# Mutational analysis of a nanobody designed against a winged helix-turn-helix regulator

The target is a winged helix-turn-helix transcriptional regulator from *Hymenobacter terrenus*.

Target sequence: MQNNCPGITATLDLIKGKWKPLLMFYLSSGSRRFGELHRLLPNATQHMVATQLRELEHDGLVERRVYAEVPPRVEYSLTPRGESVRGLLEHIYHWSEQQNLPA

Starting nanobody, numbered sequentially rather than by an antibody scheme: QVQLVESGGGLVQPGRSLRLSCAASGYELEYYPTAWYRQAPGKQRELVASIVDEEHINYADSVKGRFTISRDNGKNTVYLQMNSLKPEDTAVYYCNVDADEYWGQGTQVTVSS

A model of the two together, with the target as the first chain:
């Protein structure tokens, strides 16, 4: 490894954000609408949820799909890359439980 | 809690225009699909126009070219501009957010000589 680890740094940047781990966990069971996700995160503002979903979409972890039919709806789901990153987060979670890290 | 307030309805002559507004509180409309529906007496409620974002706007065939849906995120309001009104447009118009989750109380539009 060189003096910096751009690949590792970029990977850590994908998961930075207070709500991103929870958003990805809630999407692991299937697609969800914005209102459903926000109701699962009552301590998050709508702006924060929207901002972090937009970042997840931009990074290729979440797909936003528009169904322009009657009634119109928008759903979010994990991409294959998003599923693999969610798996990484599960390993980090289990490691953190074993380390007794402060909350 | 969530409130949707429609306004701008009234009695107008055929060929005239009205602009309906749907103001929301408790929800930031920018993040939700929003639609206008209407229900005439004795008929089922029907979709008139919907907006998800600037790239996903839809209209019923009966209103295409006459009605325009738009959204002002700064005012947290969705609009329906209704031009060239016809007697057949007479109905109660409803604002809807996030599919069937939230509905307003409705505003009456009457197009009559």
């Amino acid at each position: 490894m060189q003096n910096n680890c751009p690949g590792i740094t970029a990977t850590l940047d994908l998961i930075k954000g207070k709500w991103k781990p929870l958003l990805m966990f809630y999407l692991s069971s299937g697609s969800r609408r914005f209102g459903e996700l926000h109701r699962l995160l009552p301590n998050a503002t709508q702006h924060m949820v929207a901002t972090q979903l937009r970042e997840l979409e931009h990074d290729g972890l979440v797909e936003r799909r528009v169904y322009a039919e009657v009634p119109p709806r928008v759903e979010y789901s994990l991409t294959p890359r998003g599923e693999s990153v969610r798996g990484l987060l599960e390993h980090i979670y289990h490691w953190s439980e074993q380390q007794n890290l402060p909350a | 809690q969530v409130q949707l307030v429609e306004s701008g309805g009234g009695l107008v002559q055929p060929g005239r225009s009205l602009r309906l507004s749907c103001a929301a509180s408790g929800y930031e409309l920018e993040y939700y699909p929003t639609a206008w529906y209407r229900q005439a007496p004795g008929k089922q409620r029907e979709l008139v126009a919907s907006i998800v974002d600037e790239e996903h706007i839809n209209y019923a065939d009966s209103v295409k070219g006459r009605f325009t849906i738009s959204r002002d995120n700064g005012k947290n309001t969705v609009y329906l501009q209704m031009n060239s009104l016809k007697p057949e447009d007479t109905a109660v118009y409803y604002c809807n957010v996030d599919a069937d989750e939230y509905w307003g109380q409705g505003t009456q539009v009457t197009v009559s000589s």

All structures and binding outcomes described here are computed predictions, and none has been tested by experiment.

## 1. Pro33→Phe/Ala35→Trp/Asp98→His

In the binder's CDR1, Pro33 rests against target Pro72 and Arg73, and Ala35 grazes target Pro72. In CDR3, Asp98 forms a salt bridge with target Arg33. The mutant behaves in the prediction as a severely compromised binder, and is discarded. It cannot be placed on the target with confidence. Crowding by the larger rings and removal of the acidic charge are both plausible causes.

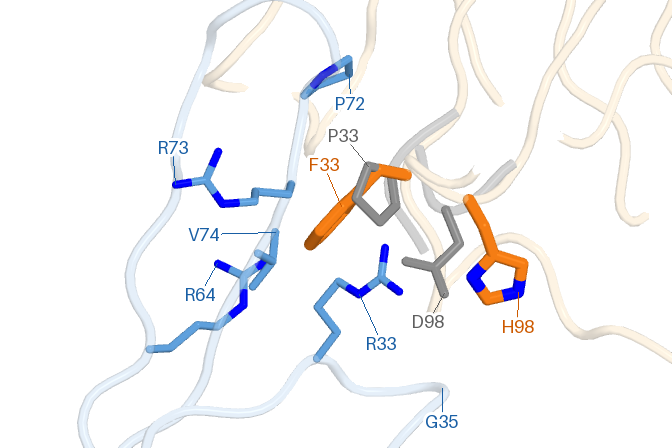
Pro33→Phe/Asp98→His laid onto the parent pose, with old side chains in gray, new ones in orange and target residues, including Arg33, Pro72 and Arg73, in blue. Only one of the repeated predictions is pictured each time, with dashes for its possible hydrogen bonds; a bond that most other predictions lack is treated as absent in the text.

## 2. Tyr27→Phe/Asp53→Tyr/Tyr102→Gln

Binder Tyr27 brushes target Arg39 and Gln46, Asp53 in CDR2 pairs with target Arg64, and Tyr102 in CDR3 has no lasting contact. With these mutations, the binder is expected to bind less avidly, and the parent sequence stands. Tyr53 lies against target Arg64 and Val74 and hydrogen-bonds to target Tyr76. Binder Pro33 gains target Val74, while Gly26 loses its backbone hydrogen bond to target Gln46. The new contacts may be poor compensation for the salt bridge.

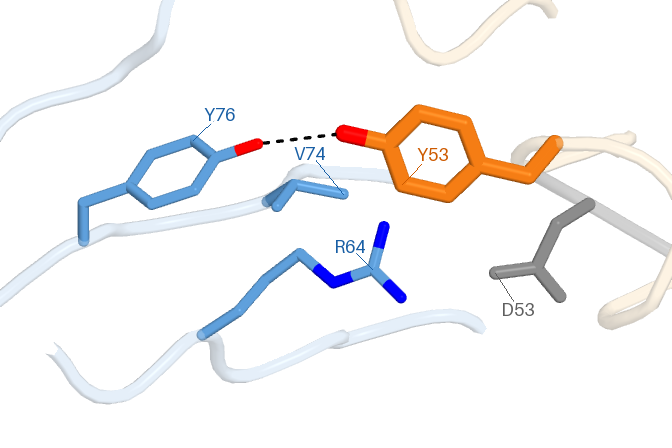
Asp53→Tyr beside target Arg64, Val74 and Tyr76.

## 3. Tyr31→Leu

Tyr31 in CDR1 sits against target Phe34, Gln46, His47 and Ala50, and hydrogen-bonds to the histidine. Carrying Tyr31→Leu, the binder is predicted to bind less readily, so the tyrosine stays. Leucine keeps the other partners but loses target His47 altogether. This helical patch appears to reward the reach and polar tip of tyrosine beyond hydrophobic contact alone.

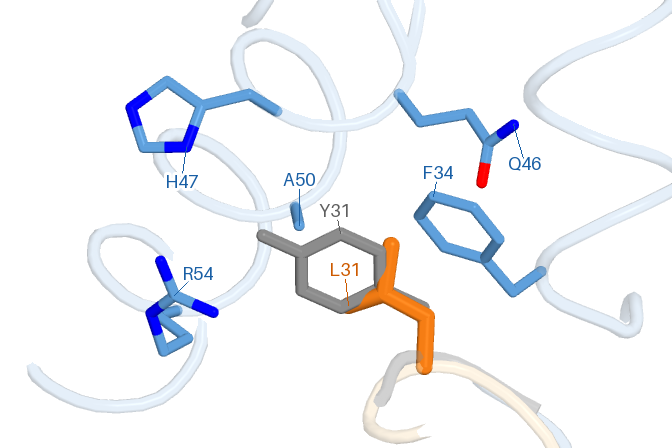
Tyr31→Leu among target Phe34, Gln46, His47 and Ala50.

## 4. Tyr27→Phe

This mutation removes the hydroxyl from a CDR1 residue that only skims target Arg39 and Gln46. The computed consequence is essentially preserved binding, and the parent sequence is retained. Phe27 still skims target Gln46, and binder Pro33 gains target Val74, but Gly26 and Tyr32 lose their hydrogen bonds to target Gln46. The hydroxyl at position 27 seems dispensable, although gains and losses could be cancelling.

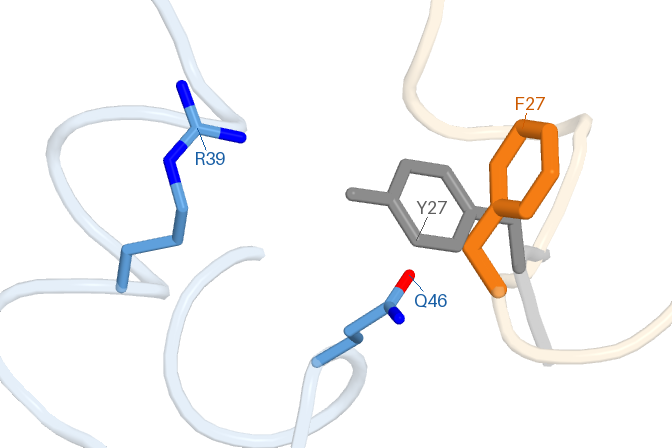
Tyr27→Phe near target Arg39 and Gln46.

## 5. Pro33→Val

Binder Pro33 meets the target loop at Pro72 and Arg73. Variant Pro33→Val is modelled as an improved binder and becomes the parent sequence. Valine contacts target Pro72 and Val74, while binder Ala99 loses target Pro71. A small branched side chain probably fits this nonpolar surface better. Simply reaching target Val74 may not be the whole explanation, since proline also does so in mutant 4.

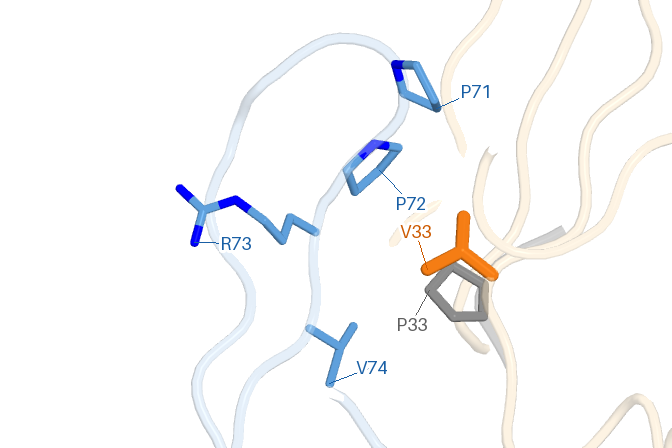
Pro33→Val against target Pro71, Pro72, Arg73 and Val74.

## 6. Tyr27→Lys/Tyr31→Val/Tyr32→Phe

In the current CDR1, Tyr27 grazes target Gln46, and Tyr31 covers target Phe34, Gln46, His47 and Ala50. Tyr32 contacts target Phe34, Gly35 and Gln46, hydrogen-bonding to the last. With all three replaced, the binder is predicted to bind far less avidly. Lys27 remains marginal, while Val31 and Phe32 retain only target Phe34. Binder Gly26 loses its bond to target Gln46, although Glu30 gains a salt bridge to target Arg54. Reduced coverage of the helical patch is the likely cost.

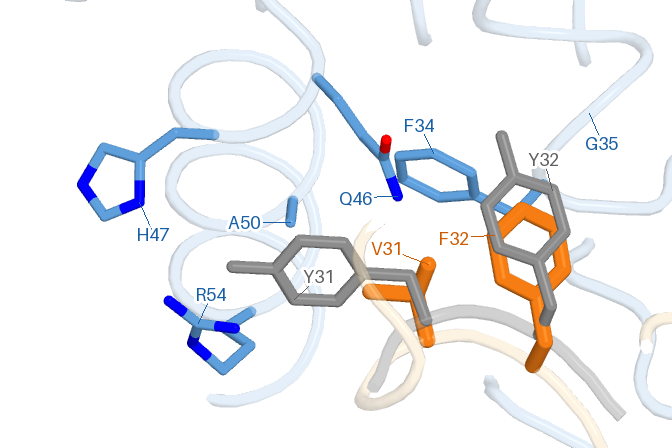
Tyr31→Val/Tyr32→Phe facing target Phe34, Gly35, Gln46, His47 and Ala50.

## 7. Gly26→Pro/Ala99→Gly/Asp100→Glu

Gly26 in CDR1 makes a backbone hydrogen bond to target Gln46, whereas Ala99 and Asp100 in CDR3 have no stable partners. So modified, the binder is expected to bind less readily, and the mutant is set aside. Pro26 keeps the backbone bond, and Gly99 and Glu100 remain unengaged. The contacts do not explain the decline.

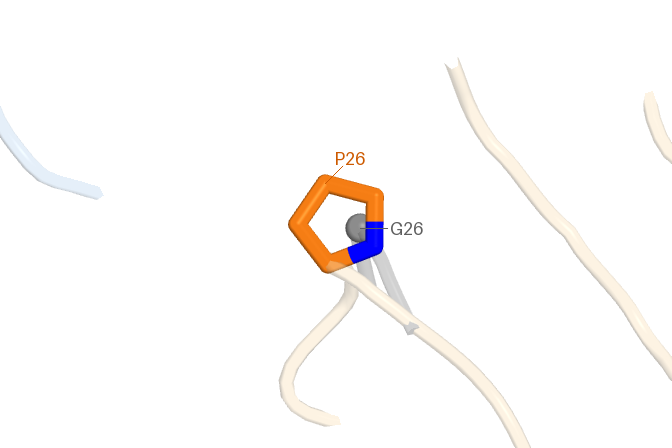
Gly26→Pro, with no target residue near enough to be drawn.

## 8. Tyr32→Arg/Val52→Asn/Asn58→Tyr

Binder Tyr32 engages target Phe34, Gly35 and Gln46. In CDR2, Val52 nestles among target Val66, Pro72 and Val74, and Asn58 brushes the same proline. The predicted consequence is greatly weakened binding. The nanobody shifts, none of the new residues holds a contact, and binder His56 leaves target Val66. Placing a charge and an amide at positions that supplied nonpolar packing probably unseats both loops.

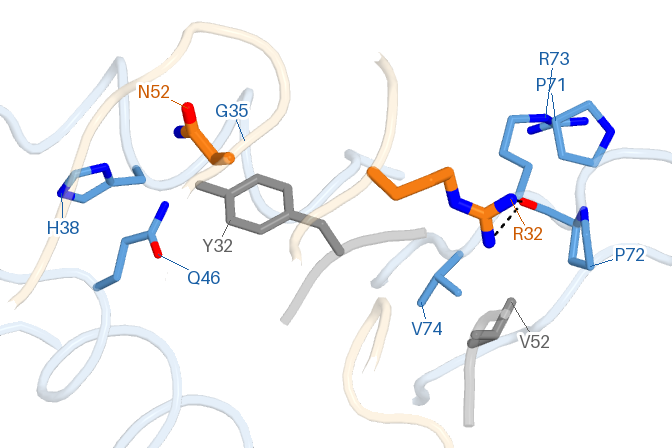
Tyr32→Arg/Val52→Asn with target Gly35, Gln46, Pro72 and Val74.

## 9. Tyr32→Arg/Ser50→Ala/Asp53→Glu

Binder Tyr32, at target Phe34, Gly35 and Gln46, now changes together with two CDR2 residues: Ser50, which skims target Pro71 and Pro72, and Asp53, the partner of target Arg64. This variant is modelled as a badly compromised binder.

Arg32 contacts target Phe34 and hydrogen-bonds to target Gln46, Ala50 meets target Pro71, and Glu53 keeps the salt bridge. The pose moves, however. Binder Gly26 and Glu28 release target Gln46 as Tyr27 settles against it, and Glu28 and Tyr31 reach target Arg54. This rearrangement of CDR1 may outweigh the retained contacts.

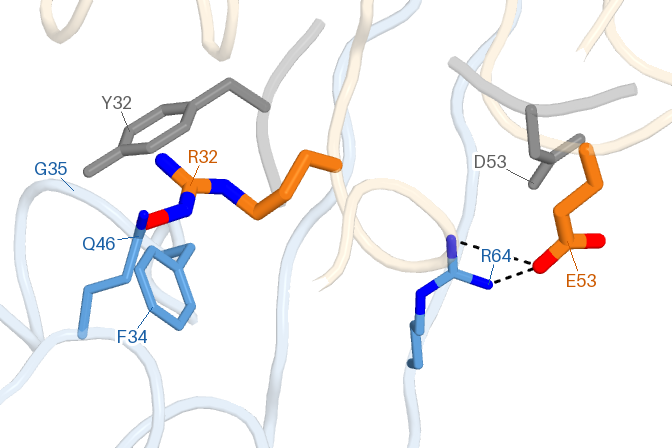
Tyr32→Arg/Asp53→Glu with target Phe34, Gly35, Gln46 and Arg64.

## 10. Gly26→Tyr/Tyr27→His/Glu28→Asp/Val52→Glu

Binder Gly26 and Glu28 make backbone hydrogen bonds to target Gln46, which Tyr27 touches lightly. Val52 lies against target Val66, Pro72 and Val74. With these mutations, the binder is expected to bind much less avidly. No reliable pose emerges. Burying a carboxylate at position 52 would plausibly be costly, but the CDR1 mutations could contribute as well.

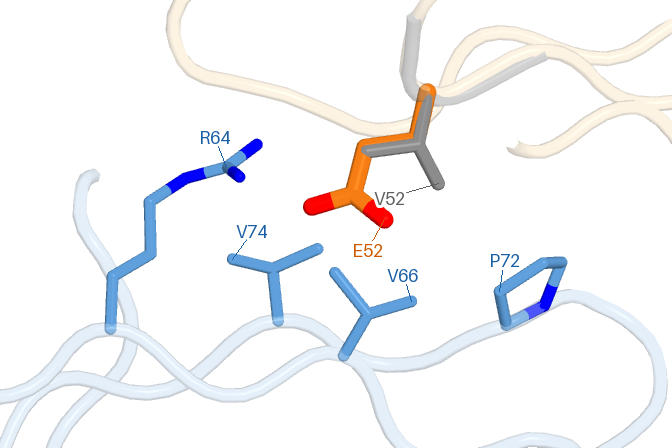
Val52→Glu laid onto the parent pose, near target Arg64, Val66, Pro72 and Val74.

## 11. His56→Leu/Ala99→Gly/Asp100→Glu/Glu101→Asp

His56 in CDR2 leans on target Val66, and the three CDR3 residues have no persistent contacts in the parent sequence. Bearing these mutations, the binder is predicted to bind more readily, and all four are carried forward. Leu56 keeps target Val66 and Glu100 forms a salt bridge with target Arg39, while Gly99 and Asp101 stay unengaged. A better hydrophobic match and the new charge pair could both help. Gly99 and Glu100 yield no such bridge in mutant 7, so it appears to depend on the surrounding sequence.

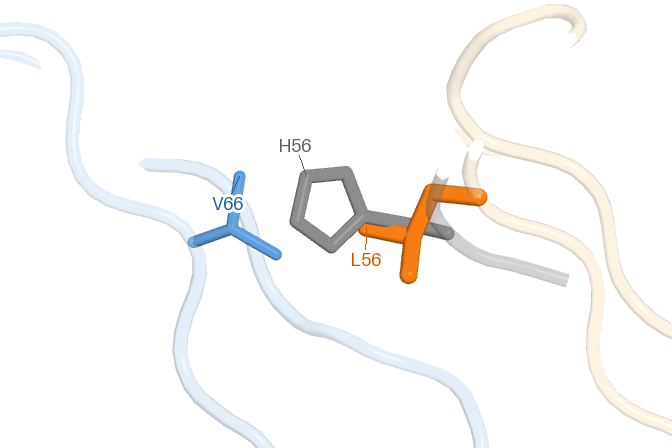
His56→Leu beside target Val66.

## 12. Asp53→Ser

Binder Asp53, still paired with target Arg64, is exchanged for a small neutral residue. The computed consequence is weakened binding, and aspartate is retained. Ser53 makes no lasting contact. Because the mutation stands alone, it points to the salt bridge as a useful interaction that a short hydroxyl side chain cannot replace.

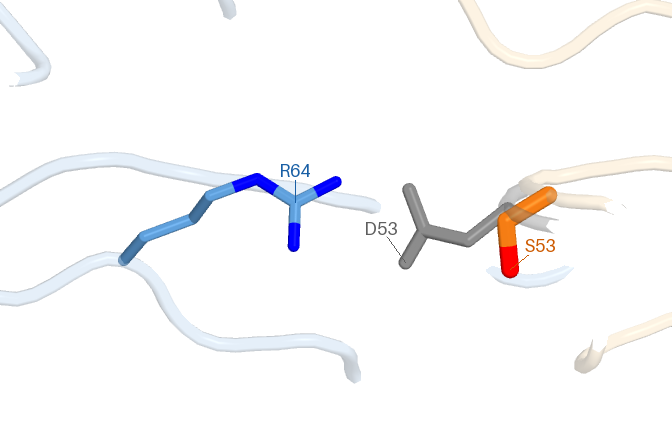
Asp53→Ser beside target Arg64.

## 13. Gly26→Ser/Ser50→Arg/Asp53→Glu

Binder Gly26 has a backbone bond to target Gln46, Ser50 grazes target Pro71 and Pro72, and Asp53 pairs with target Arg64. The mutant behaves in the prediction as a much poorer binder. Ser26 preserves the bond and Arg50 contacts target Pro72, but Glu53 only brushes target Arg64, and framework Leu47 loses target Pro71. Since glutamate sustains the bridge in mutant 9, the bulky Arg50 may be disturbing the fit here.

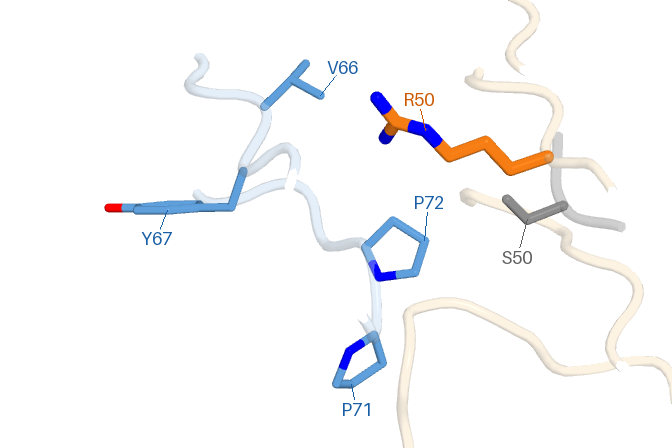
Ser50→Arg among target Val66, Tyr67, Pro71 and Pro72.

## 14. Gly26→Pro/Thr34→Val/Glu55→Asp

Thr34 in CDR1 and Glu55 in CDR2 have no stable target partners, while binder Gly26 holds its backbone bond to target Gln46. With these mutations, the binder is expected to bind more avidly, and it becomes the parent sequence. Pro26 keeps the bond, Val34 and Asp55 remain unengaged, and binder Ala35 now rests on target Pro71. An indirect effect on loop shape is plausible. Proline cannot be credited alone, particularly as it also appears in the unfavorable mutant 7.

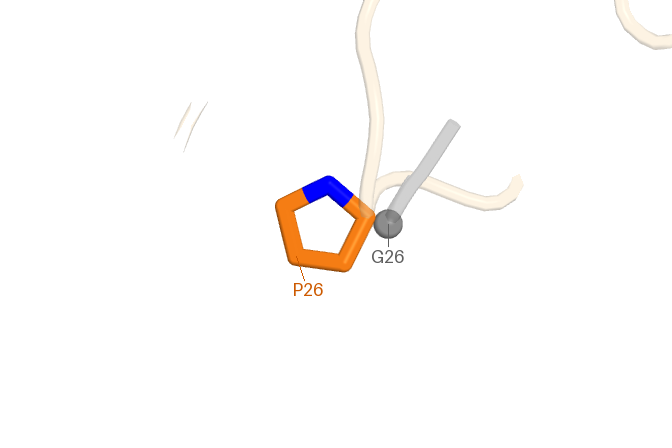
Gly26→Pro, shown without target residues because none lies close enough.

## 15. Tyr32→Thr

Binder Tyr32 lies against target Phe34 and Gln46 and hydrogen-bonds to the latter. Given threonine here, the binder is predicted to bind far less readily. Thr32 scarcely reaches target Phe34. Binder Tyr31 also loses target Phe34 and Gln46, and Pro26 loses its backbone bond. New contacts from binder Tyr27, Glu28 and Val33 to target Gln46, His47 and Pro72, respectively, do not compensate. The tyrosine probably positions its CDR1 neighbors as well as making contacts of its own.

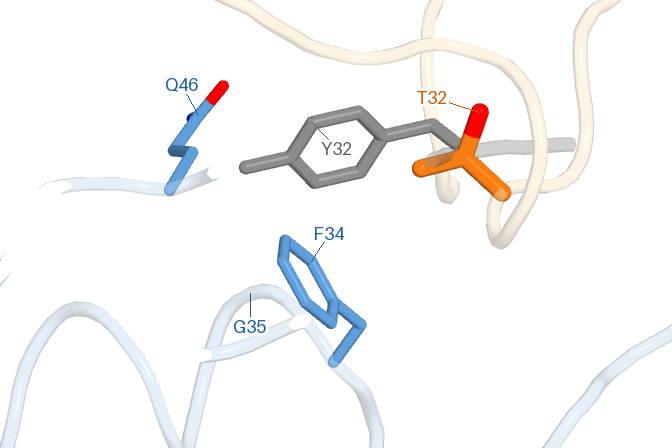
Tyr32→Thr facing target Phe34, Gly35 and Gln46.

## 16. Tyr31→Phe/Ser50→Asp/Asp98→Trp/Gly99→Tyr

Binder Tyr31 covers the helical patch and hydrogen-bonds to target His47, while Ser50 skims target Pro71 and Pro72. Asp98 holds target Arg33 by a salt bridge and a backbone hydrogen bond, with Gly99 just touching that arginine. The modelled consequence is sharply weakened binding. The complex has no dependable pose, so the cause is uncertain. Lost polar interactions, a charge beside the target prolines and added bulk in CDR3 are all candidates.

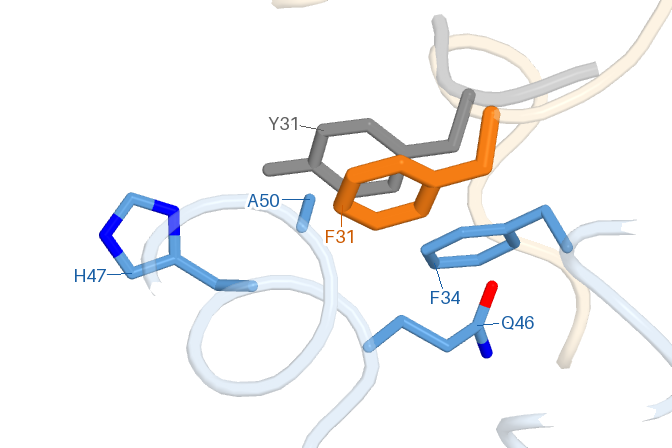
Tyr31→Phe laid onto the parent pose, with target Phe34, Gln46, His47 and Ala50.

## 17. Pro26→Glu/Tyr27→Phe/Gly99→Ser/Glu100→Asp

Binder Pro26 has a backbone bond to target Gln46, which Tyr27 grazes. Gly99 brushes target Arg33, and Glu100 pairs with target Arg39. This variant is predicted to be a severely impaired binder. Glu26, Phe27 and Ser99 reproduce the earlier contacts, but Asp100 loses the salt bridge and binder Ala35 leaves target Pro71. Aspartate may be too short to reach the arginine, and removing the proline may also loosen CDR1.

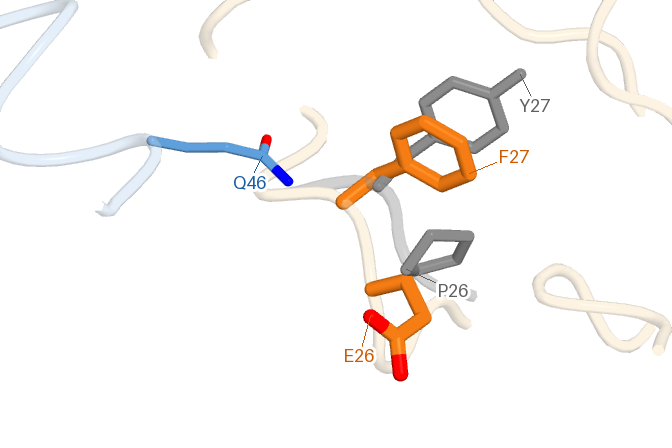
Pro26→Glu/Tyr27→Phe near target Gln46.

## 18. Asp53→Ala

This mutation removes the binder carboxylate that pairs with target Arg64. With Asp53→Ala, the binder is expected to bind less avidly, and the parent sequence is kept. Alanine makes only glancing contact with the arginine. The agreement with serine in mutant 12 supports the inference that negative charge matters here.

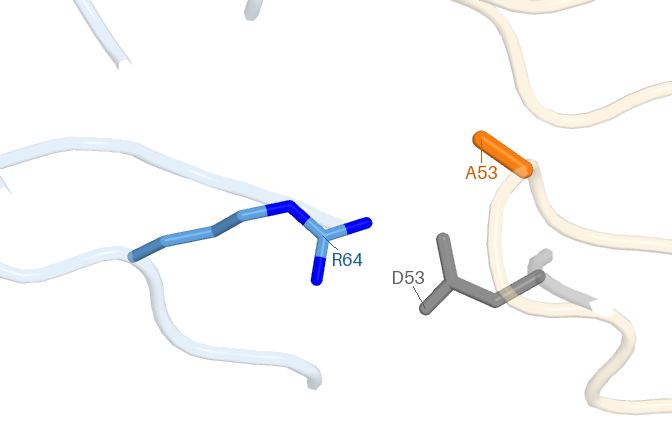
Asp53→Ala beside target Arg64.

## 19. Pro26→Thr/Tyr31→Met/Ser50→Ile/Val52→Asp

Binder Pro26 bonds to target Gln46, and Tyr31 spans target Phe34, Gln46, His47 and Ala50. Ser50 skims target Pro71 and Pro72, and Val52 rests on the latter. So altered, the binder is predicted to bind far less readily, and the mutant is discarded. Its position on the target is unresolved. As in mutant 10, an acid at position 52 probably suits the nonpolar surface poorly, although losing Tyr31 may matter too.

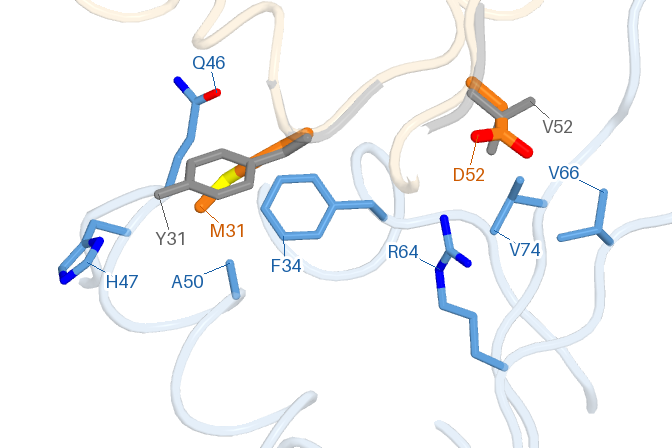
Tyr31→Met/Val52→Asp laid onto the parent pose, with target Phe34, Gln46, His47, Val66 and Val74.

## The final design and the preferences of the target

The best design is mutant 14, which combines Gly26→Pro/Thr34→Val/Glu55→Asp with the inherited Pro33→Val and His56→Leu/Ala99→Gly/Asp100→Glu/Glu101→Asp. It is predicted to bind far better than the starting nanobody, and its interface is modelled with confidence.

Final sequence: QVQLVESGGGLVQPGRSLRLSCAASPYELEYYVVAWYRQAPGKQRELVASIVDEDLINYADSVKGRFTISRDNGKNTVYLQMNSLKPEDTAVYYCNVDGEDYWGQGTQVTVSS

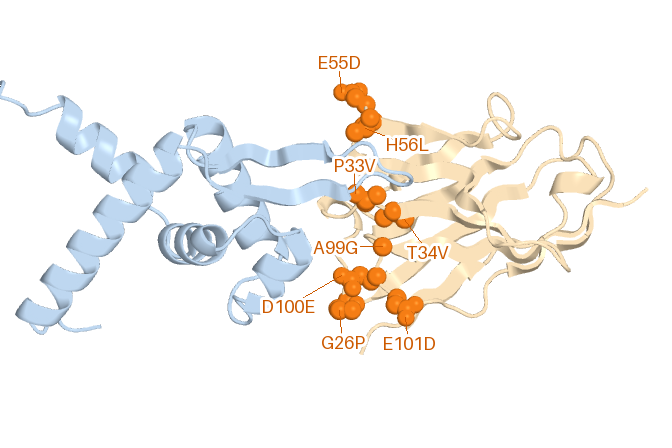
The whole final complex, with the target in pale blue, the binder in pale orange and side chains that differ from the start as orange spheres.

The predictions favor tyrosines at binder positions 31 and 32, which bring ring packing and hydrogen bonds to the helical patch around target Phe34, Gln46 and His47. Binder Pro26 and Glu28 add backbone bonds to that glutamine. Against target Val66, Val70, Pro71, Pro72 and Val74, the favored side chains are aliphatic: binder Val33, Ala35, Leu47, Val52 and Leu56, of which only Val33 is supported by a single mutation. Acids complete the interface, with binder Asp53, Asp98 and Glu100 pairing with target Arg64, Arg33 and Arg39, respectively.

The predictions argue most directly against shrinking either tyrosine or neutralizing Asp53. Less certainly, because the evidence comes from combined mutations, they disfavor polar or acidic residues at binder position 52, bulky ones at 33, 35, 50 and 98, and a shorter acid at 100.